# Shaping a minibinder around a loop tyrosine

A tyrosine sits in a loop of the target, a bacterial YdhG-like domain-containing protein, offering a ring for packing and both a hydroxyl and backbone atoms for hydrogen bonds. A helical minibinder of 66 residues is modelled around it. All structures and effects on binding described here are computed, not measured.

Target sequence: MKEETIETYIQKFPENIQEILKRVREIILSCNTELEETIKYGIPTFILHGNLVHFAAYKKHLGFYPDPSGVEAFKDKLEGYTISKGGIQFLYTESIPYDLIAEITLFRVKENIEKAQKKSV

Starting binder: SDLLAEIARMLRKYSSEILEDYRNGDISLGEGKRILREHQEDYDDPEVKRLFERFLERLEEIARRR

Computed backbone of the complex, before any changes:
């Protein structure tokens, strides 16, 4: 069994979780008009010159994976969240910081574009 | 039963994707393992958890090969 699209992935969850996931997806897509969306490793994945960010719904939290550089660049604003080197947990029982997700995604967009420009020369 | 076989097939697919992207510089091994561990946390069945541990261990072993 496999998730073919982010839409079918979202449909597996309860309605309240679906609303969160739909909003996160739309926020990420709004950060750049050329993002590709797909499923990798069983989770929603966004592509812009390679992996950009991922998210996933787990039982108690939303997982957001902006790469280690995204976590490091925003570490001061991530105080109070459970973080790992490349991932962040947002508990469903607390407010999801949608503006912060947008900020981190925009940082990663800039990073990937700059990296791709260096490779294309 | 079919559940463990389905999860094993799923884990082979995820591991293959992680290894490919790791070798391309698109994901770190630590991030790939962390994603698998978060999937693992959604299962209560100890046999399923043990299956995840085998794939996590194998993923690290394969990645250390040049």
């Amino acid at each position: 069994m496999k998730e073919e699209t982010i839409e079918t992935y979202i449909q597996k969850f309860p309605e309240n979780i679906q609303e969160i996931l739909k909003r996160v997806r739309e926020i990420i897509l709004s950060c750049n008009t050329e993002l590709e969306e797909t499923i990798k490793y069983g989770i929603p994945t966004f592509i812009l010159h390679g992996n950009l960010v991922h998210f996933a719904a787990y039982k108690k939290h939303l997982g957001f994976y902006p790469d280690p550089s995204g976590v490091e660049a925003f570490k001061d604003k991530l105080e109070g969240y459970t973080i790992s080197k490349g991932g962040i947990q947002f508990l469903y029982t607390e407010s999801i910081p949608y503006d912060l997700i947008a900020e981190i995604t925009l940082f990663r967009v800039k990073e990937n574009i700059e990296k791709a420009q260096k490779k294309s020369v | 039963s079919d559940l463990l076989a389905e999860i094993a097939r799923m884990l082979r697919k995820y591991s293959s994707e992680i290894l490919e992207d790791y070798r391309n510089g698109d994901i770190s091994l630590g991030e790939g393992k962390r994603i698998l561990r978060e999937h693992q946390e959604d299962y209560d069945d100890p046999e399923v958890k043990r299956l995840f541990e085998r794939f996590l261990e194998r993923l690290e072993e394969i990645a250390r090969r040049r």

The binder's first helix meets this tyrosine, target Y41, through Y14, E17, I18 and D21. A connecting loop passes target N51, and the second helix reaches target Y58, H61 and Y65. Each step makes substitutions in the parent, the best binder so far.

## Step 1: E to P at position 31, E to H at position 38

In the binder's second helix, E31 hydrogen-bonds to the backbone of target G86, while E38 touches target Y58 and bonds to H61, Y65 and Q89. The pair of substitutions is predicted to be harmful and is dropped. Proline still touches G86 and histidine lies against target A56, A57 and Y58, but the glutamates' hydrogen bonds vanish. Their loss may contribute, as may helix strain from proline.

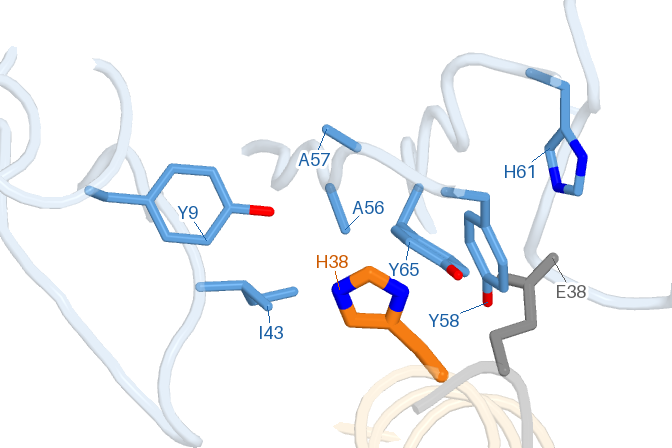
E to H at position 38, with the old side chain gray, the new one orange, and target residues including Y58 and Y65 blue. Only one of the repeated predictions is pictured each time, with dashes for its possible hydrogen bonds; the discussion ignores those that don't recur across predictions.

## Step 2: S to A at position 28

Binder S28, in the connecting loop, has no stable target contact. With alanine, predicted binding is essentially unchanged, and the parent stays. The methyl group only grazes target P68, probably too lightly to matter.

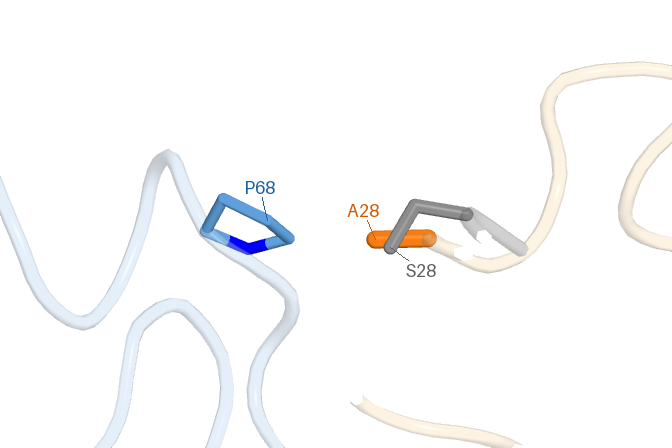
S to A at position 28, beside target P68.

## Step 3: E to T at position 31, E to A at position 47

Binder E31 bonds to target G86, whereas E47, in the third helix, has no lasting target partner. Predicted binding is improved, and both substitutions enter the parent. T31 packs against target Y65 and hydrogen-bonds to D67, and binder S28 now engages D67 and P68. Replacing a carboxylate with a small hydrogen-bond donor plausibly suits the acidic D67, although the two substitutions are not tested separately.

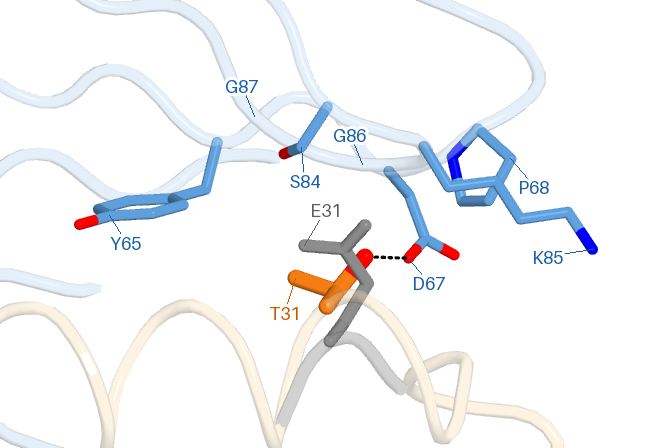
E to T at position 31, near target Y65, D67 and G86.

## Step 4: E to F at position 17, I to H at position 35

Binder E17 rests on target Y41 and bonds to its backbone; I35, in the second helix, nestles among target Y41, I43 and Y65. This variant underperforms severely in silico and is discarded. No reliable bound arrangement emerges. Phenylalanine cannot supply the side-chain hydrogen bond, and polar histidine may fit the hydrophobic patch poorly.

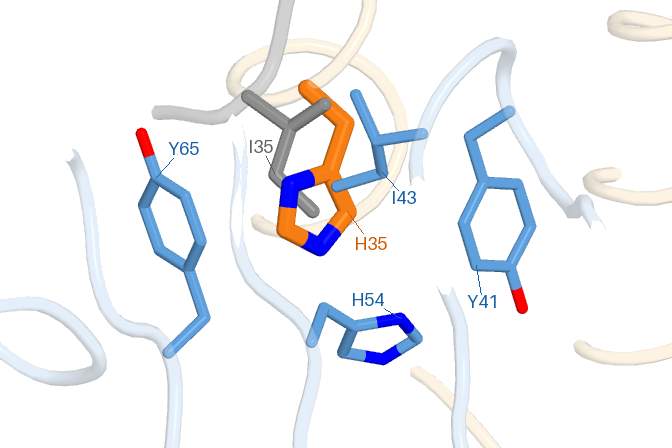
I to H at position 35, among target Y41, I43 and Y65.

## Step 5: D to E at position 21, I to L at position 35

Binder D21 forms a salt bridge with target K40 and a hydrogen bond with Y41, whose ring also meets binder I35. Predicted binding is sharply reduced, so the parent stands. The binder cannot be placed with confidence. Since both substitutions preserve chemical character, altered reach or branching is the likely difficulty.

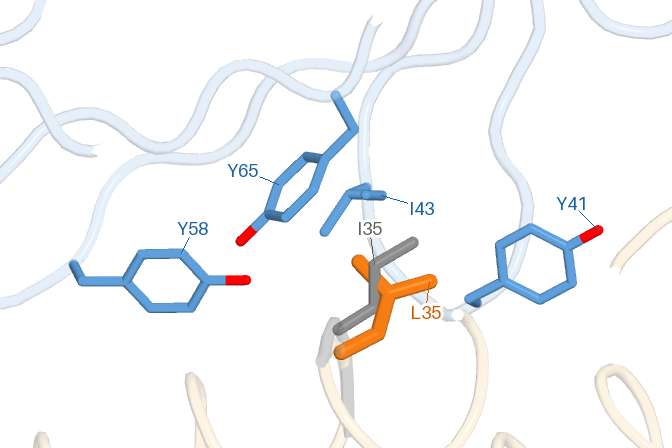
I to L at position 35, among target Y41, I43 and Y65.

## Step 6: D to K at position 26, D to G at position 42

Binder D26, in the loop, touches target N51 and bonds to it through its own backbone. Binder D42, late in the second helix, brushes target A57, Y58 and K59. The changes are predicted to diminish binding and are not kept. K26 retains the backbone bond but brings positive charge near target K40, and glycine makes no consistent contact. Repulsion and a floppier helix could both contribute.

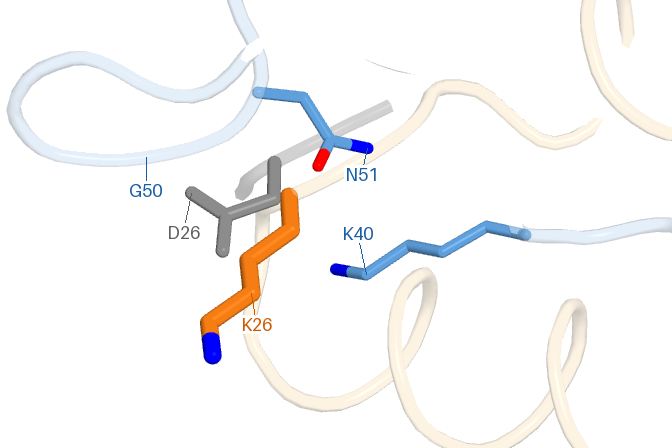
D to K at position 26, near target K40 and N51.

## Step 7: S to A at position 28, R to K at position 37

Binder S28 now touches target P68 and bonds to D67 through both backbone and hydroxyl; R37, in the second helix, lacks a steady target partner. The pair is predicted to be harmless, without displacing the parent. A28 keeps the backbone bond and packing, suggesting that the hydroxyl is dispensable, and K37 remains unengaged.

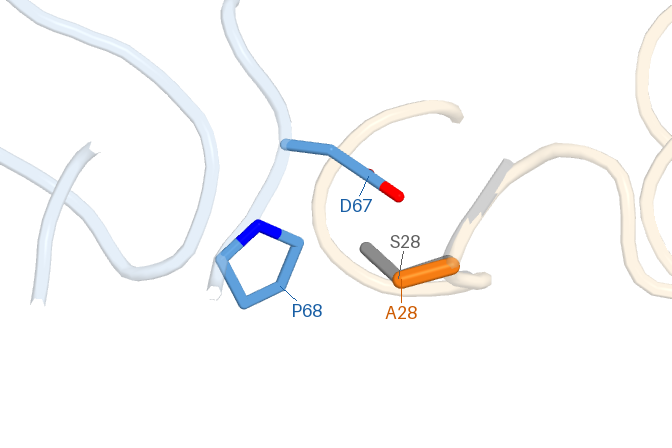
S to A at position 28, beside target D67 and P68.

## Step 8: I to L at position 27, E to N at position 38

Binder I27 leans from the loop onto target Y41, while E38 touches target Y58 and bonds to H61, Y65 and Q89. The variant outperforms the parent in silico and replaces it. L27 stays on Y41, N38 keeps only Y58 and Y65, and binder D26 gains a bond to the backbone of target N51. A better loop fit or a shorter, neutral side chain at 38 may outweigh the lost hydrogen bonds, but neither can be credited alone.

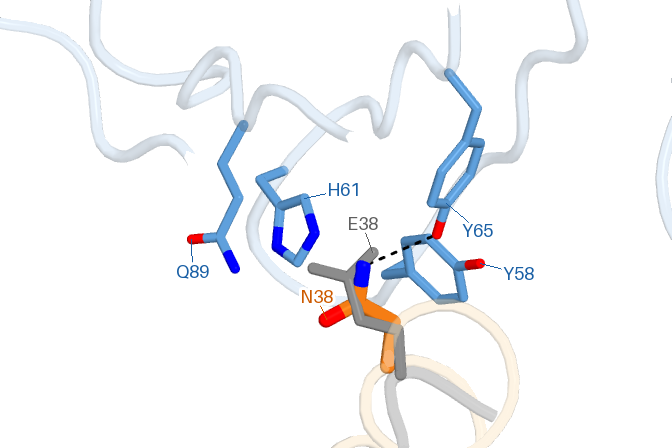
E to N at position 38, near target Y58, H61, Y65 and Q89.

## Step 9: E to D at position 17, L to M at position 27

Binder E17 and L27 both contact target Y41, with E17 also bonding to its backbone. Predicted binding is reduced, and the parent is retained. Both replacements still touch the tyrosine, but the backbone bond disappears. Aspartate is probably too short to reach, and methionine's flexibility may add a cost.

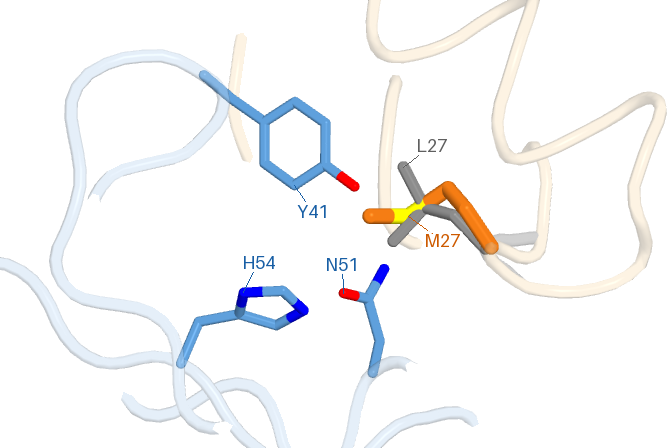
L to M at position 27, near target Y41, N51 and H54.

## Step 10: S to A at position 28

In the current parent, S28 simply rests against target P68. Alanine is predicted to be harmless but is not adopted. It preserves that packing and adds a backbone bond to target D67, neither of which requires a hydroxyl.

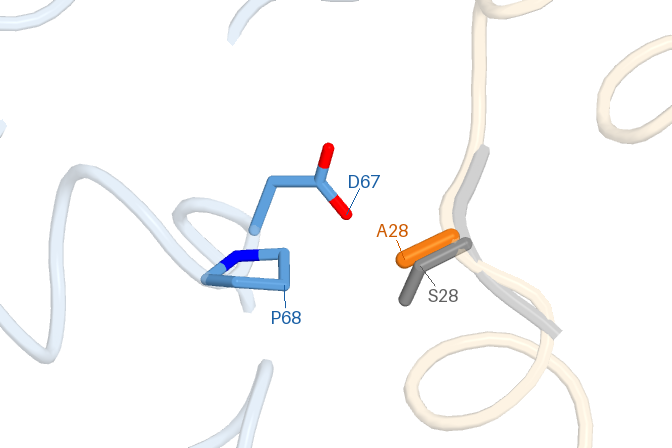
S to A at position 28, next to target D67 and P68.

## Step 11: L to A at position 27, I to V at position 35

Binder L27 and I35 both lie against target Y41, and I35 also meets I43 and Y65. Trimming both is predicted to be harmful, so neither change is kept. V35 holds the same partners, but A27 leaves Y41 for target N51, and the bonds of binder D26 rearrange. Thinner hydrophobic cover on the tyrosine is a likely cause.

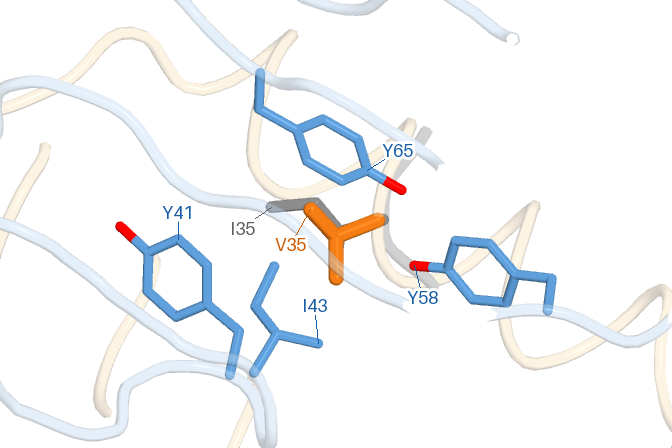
I to V at position 35, among target Y41, I43 and Y65.

## Step 12: S to A at position 28, R to N at position 65

Binder S28 touches target P68, while R65, near the binder's end, has no regular target contact. Predicted binding is about the same, and the parent continues. A28 again meets P68 and bonds to target D67 through its backbone. N65 finds no partner, consistent with a position outside the interface.

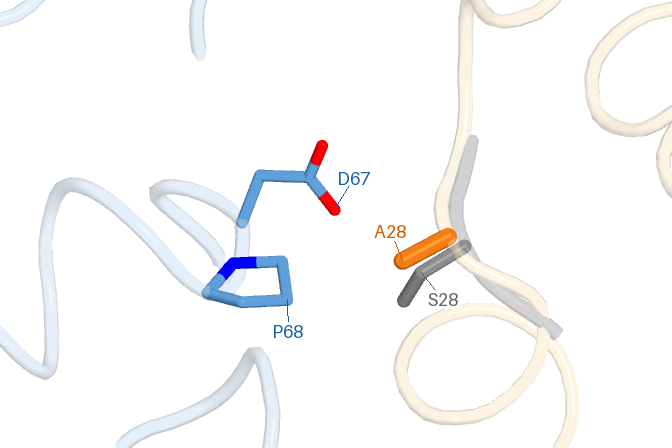
S to A at position 28, with target D67 and P68.

## Step 13: I to M at position 35

Binder I35 occupies the patch formed by target Y41, I43 and Y65. Methionine performs much like the parent in silico and is not carried forward. It additionally reaches target H54, but bonds from binder D21 to target N51 and binder H39 to target Y41 are lost. The gain and losses may cancel.

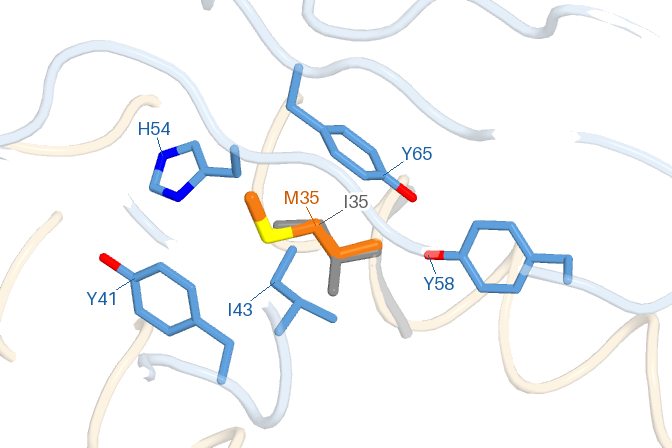
I to M at position 35, among target Y41, I43, H54 and Y65.

## Step 14: L to I at position 27, E to M at position 41

Binder L27 covers target Y41, and binder E41, in the second helix, only skims target H61 and Q89. Together the substitutions are predicted to diminish binding greatly, and both are rejected. I27 still touches Y41, and M41 meets target Y58 and H61, but binder D21, T31 and D42 lose contacts with target N51, G86 and Y58, respectively. The binder may shift, though these contacts hardly explain so large a drop.

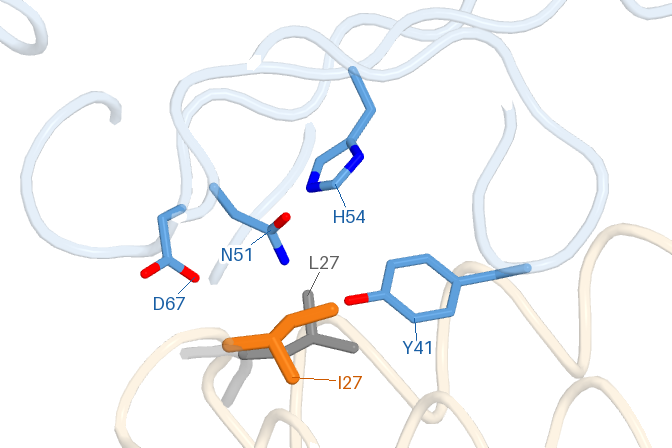
L to I at position 27, near target Y41, N51 and H54.

## Step 15: T to V at position 31, N to V at position 38

Binder T31 sits against target Y65 and G86; N38 touches target Y58 and hydrogen-bonds to Y65. The double valine variant underperforms in silico and is set aside. V31 packs as threonine does, while V38 meets target A56 and Y58 but cannot bond to Y65. Binder I35 also loses Y65, suggesting that a looser hold on this ring contributes.

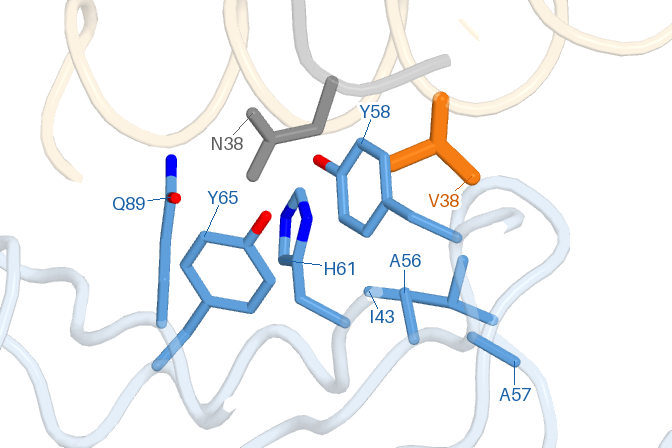
N to V at position 38, near target A56, Y58 and Y65.

## Step 16: D to E at position 21

Binder D21 pairs with target K40 and hydrogen-bonds to Y41 and N51. Lengthening it is predicted to be harmful, so aspartate stays. Glutamate keeps these partners, but binder D26 loses its packing against target G50 and N51 and its bond to the N51 backbone. The extra methylene may displace the binder's loop, and could also contribute to the result of step 5.

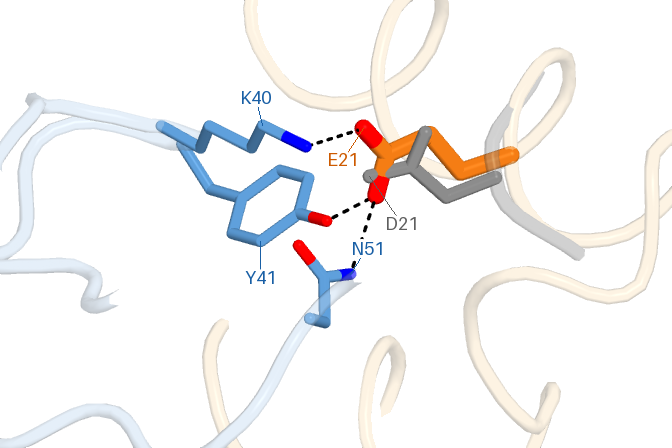
D to E at position 21, beside target K40, Y41 and N51.

## Step 17: Y to Q at position 14

Binder Y14, in the first helix, lies over target Y41 and G42. Glutamine leaves predicted binding roughly unchanged, and the parent remains. It covers the same residues, although binder D21 loses its bond to target N51. An aromatic ring seems unnecessary here.

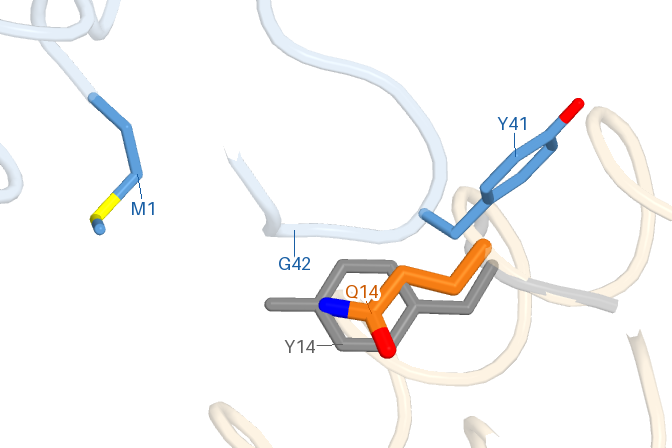
Y to Q at position 14, near target Y41 and G42.

## Step 18: H to M at position 39

Binder H39, in the second helix, bonds to the backbone of target Y41 and touches Y58. Methionine is predicted to boost binding and joins the parent. It makes only glancing contact with target Y41, I43 and Y58, while binder S28 regains hydrogen bonds to target D67. A flexible nonpolar chain may suit these hydrophobic neighbours, but such light contacts do not fully explain the gain.

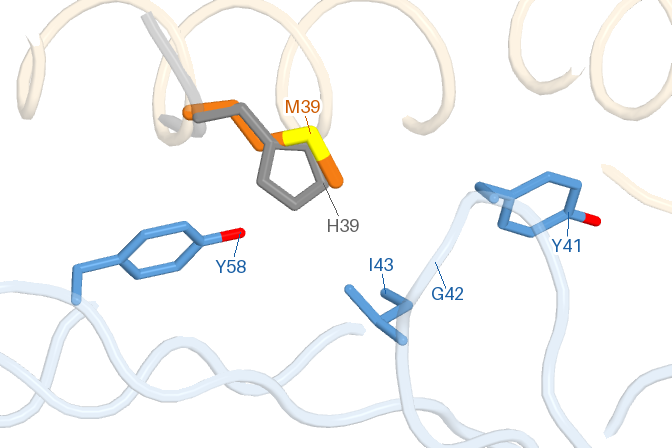
H to M at position 39, near target Y41, I43 and Y58.

## Step 19: G to E at position 30, R to Q at position 66

Neither binder G30, early in the second helix, nor the terminal R66 contacts the target persistently. The pair is predicted to be harmless, leaving the parent in place. E30 meets target K85, Q66 stays free, and binder R34 gains target Y65 as T31 loses target G86. These exchanges appear to balance.

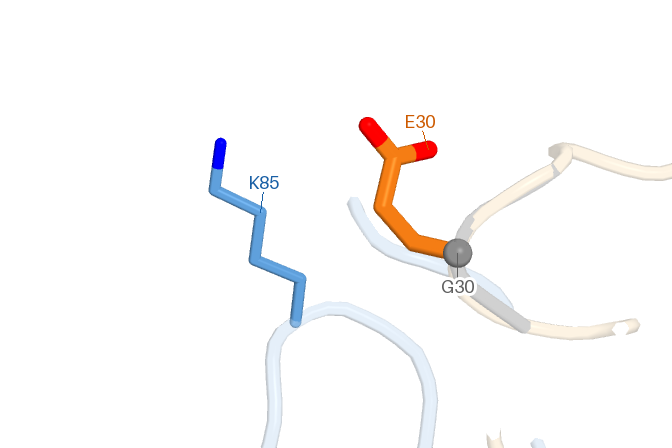
G to E at position 30, beside target K85.

## What the target wants from a binder

The best design comes from step 18 and carries L27, T31, N38, M39 and A47. It far outperforms the start in silico, with a confidently modelled interface.

Final binder: SDLLAEIARMLRKYSSEILEDYRNGDLSLGTGKRILRNMQEDYDDPAVKRLFERFLERLEEIARRR

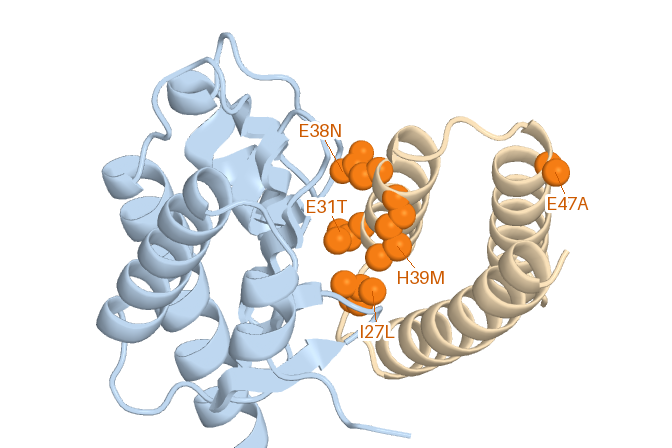
The final complex, with the target pale blue, the binder pale orange, and side chains that differ from the start as orange spheres.

The predictions favor surrounding target Y41 with well-fitted side chains: glutamate at binder position 17 to reach its backbone, aspartate at 21 to link it with target K40 and N51, and hydrophobic residues at 18, 27 and 35. Leucine is the best-supported choice at 27, though never tested alone. Position 35 accepts isoleucine or methionine, and 14 accepts tyrosine or glutamine.

Along the second helix, they favor compact, neutral polar residues, threonine at 31 and asparagine at 38, facing target Y58, Y65 and D67, together with methionine at 39. Serine or alanine serves at 28, and the best design keeps aspartates at 26, near target N51, and at 42 and 44, near target K59.

The predictions argue directly against glutamate at 21. From paired substitutions, they also caution against shortening 17, shrinking the hydrophobic cover at 27 and 35, putting histidine or leucine at 35, losing the hydrogen bond from 38 to target Y65, and bringing positive charge close to target K40.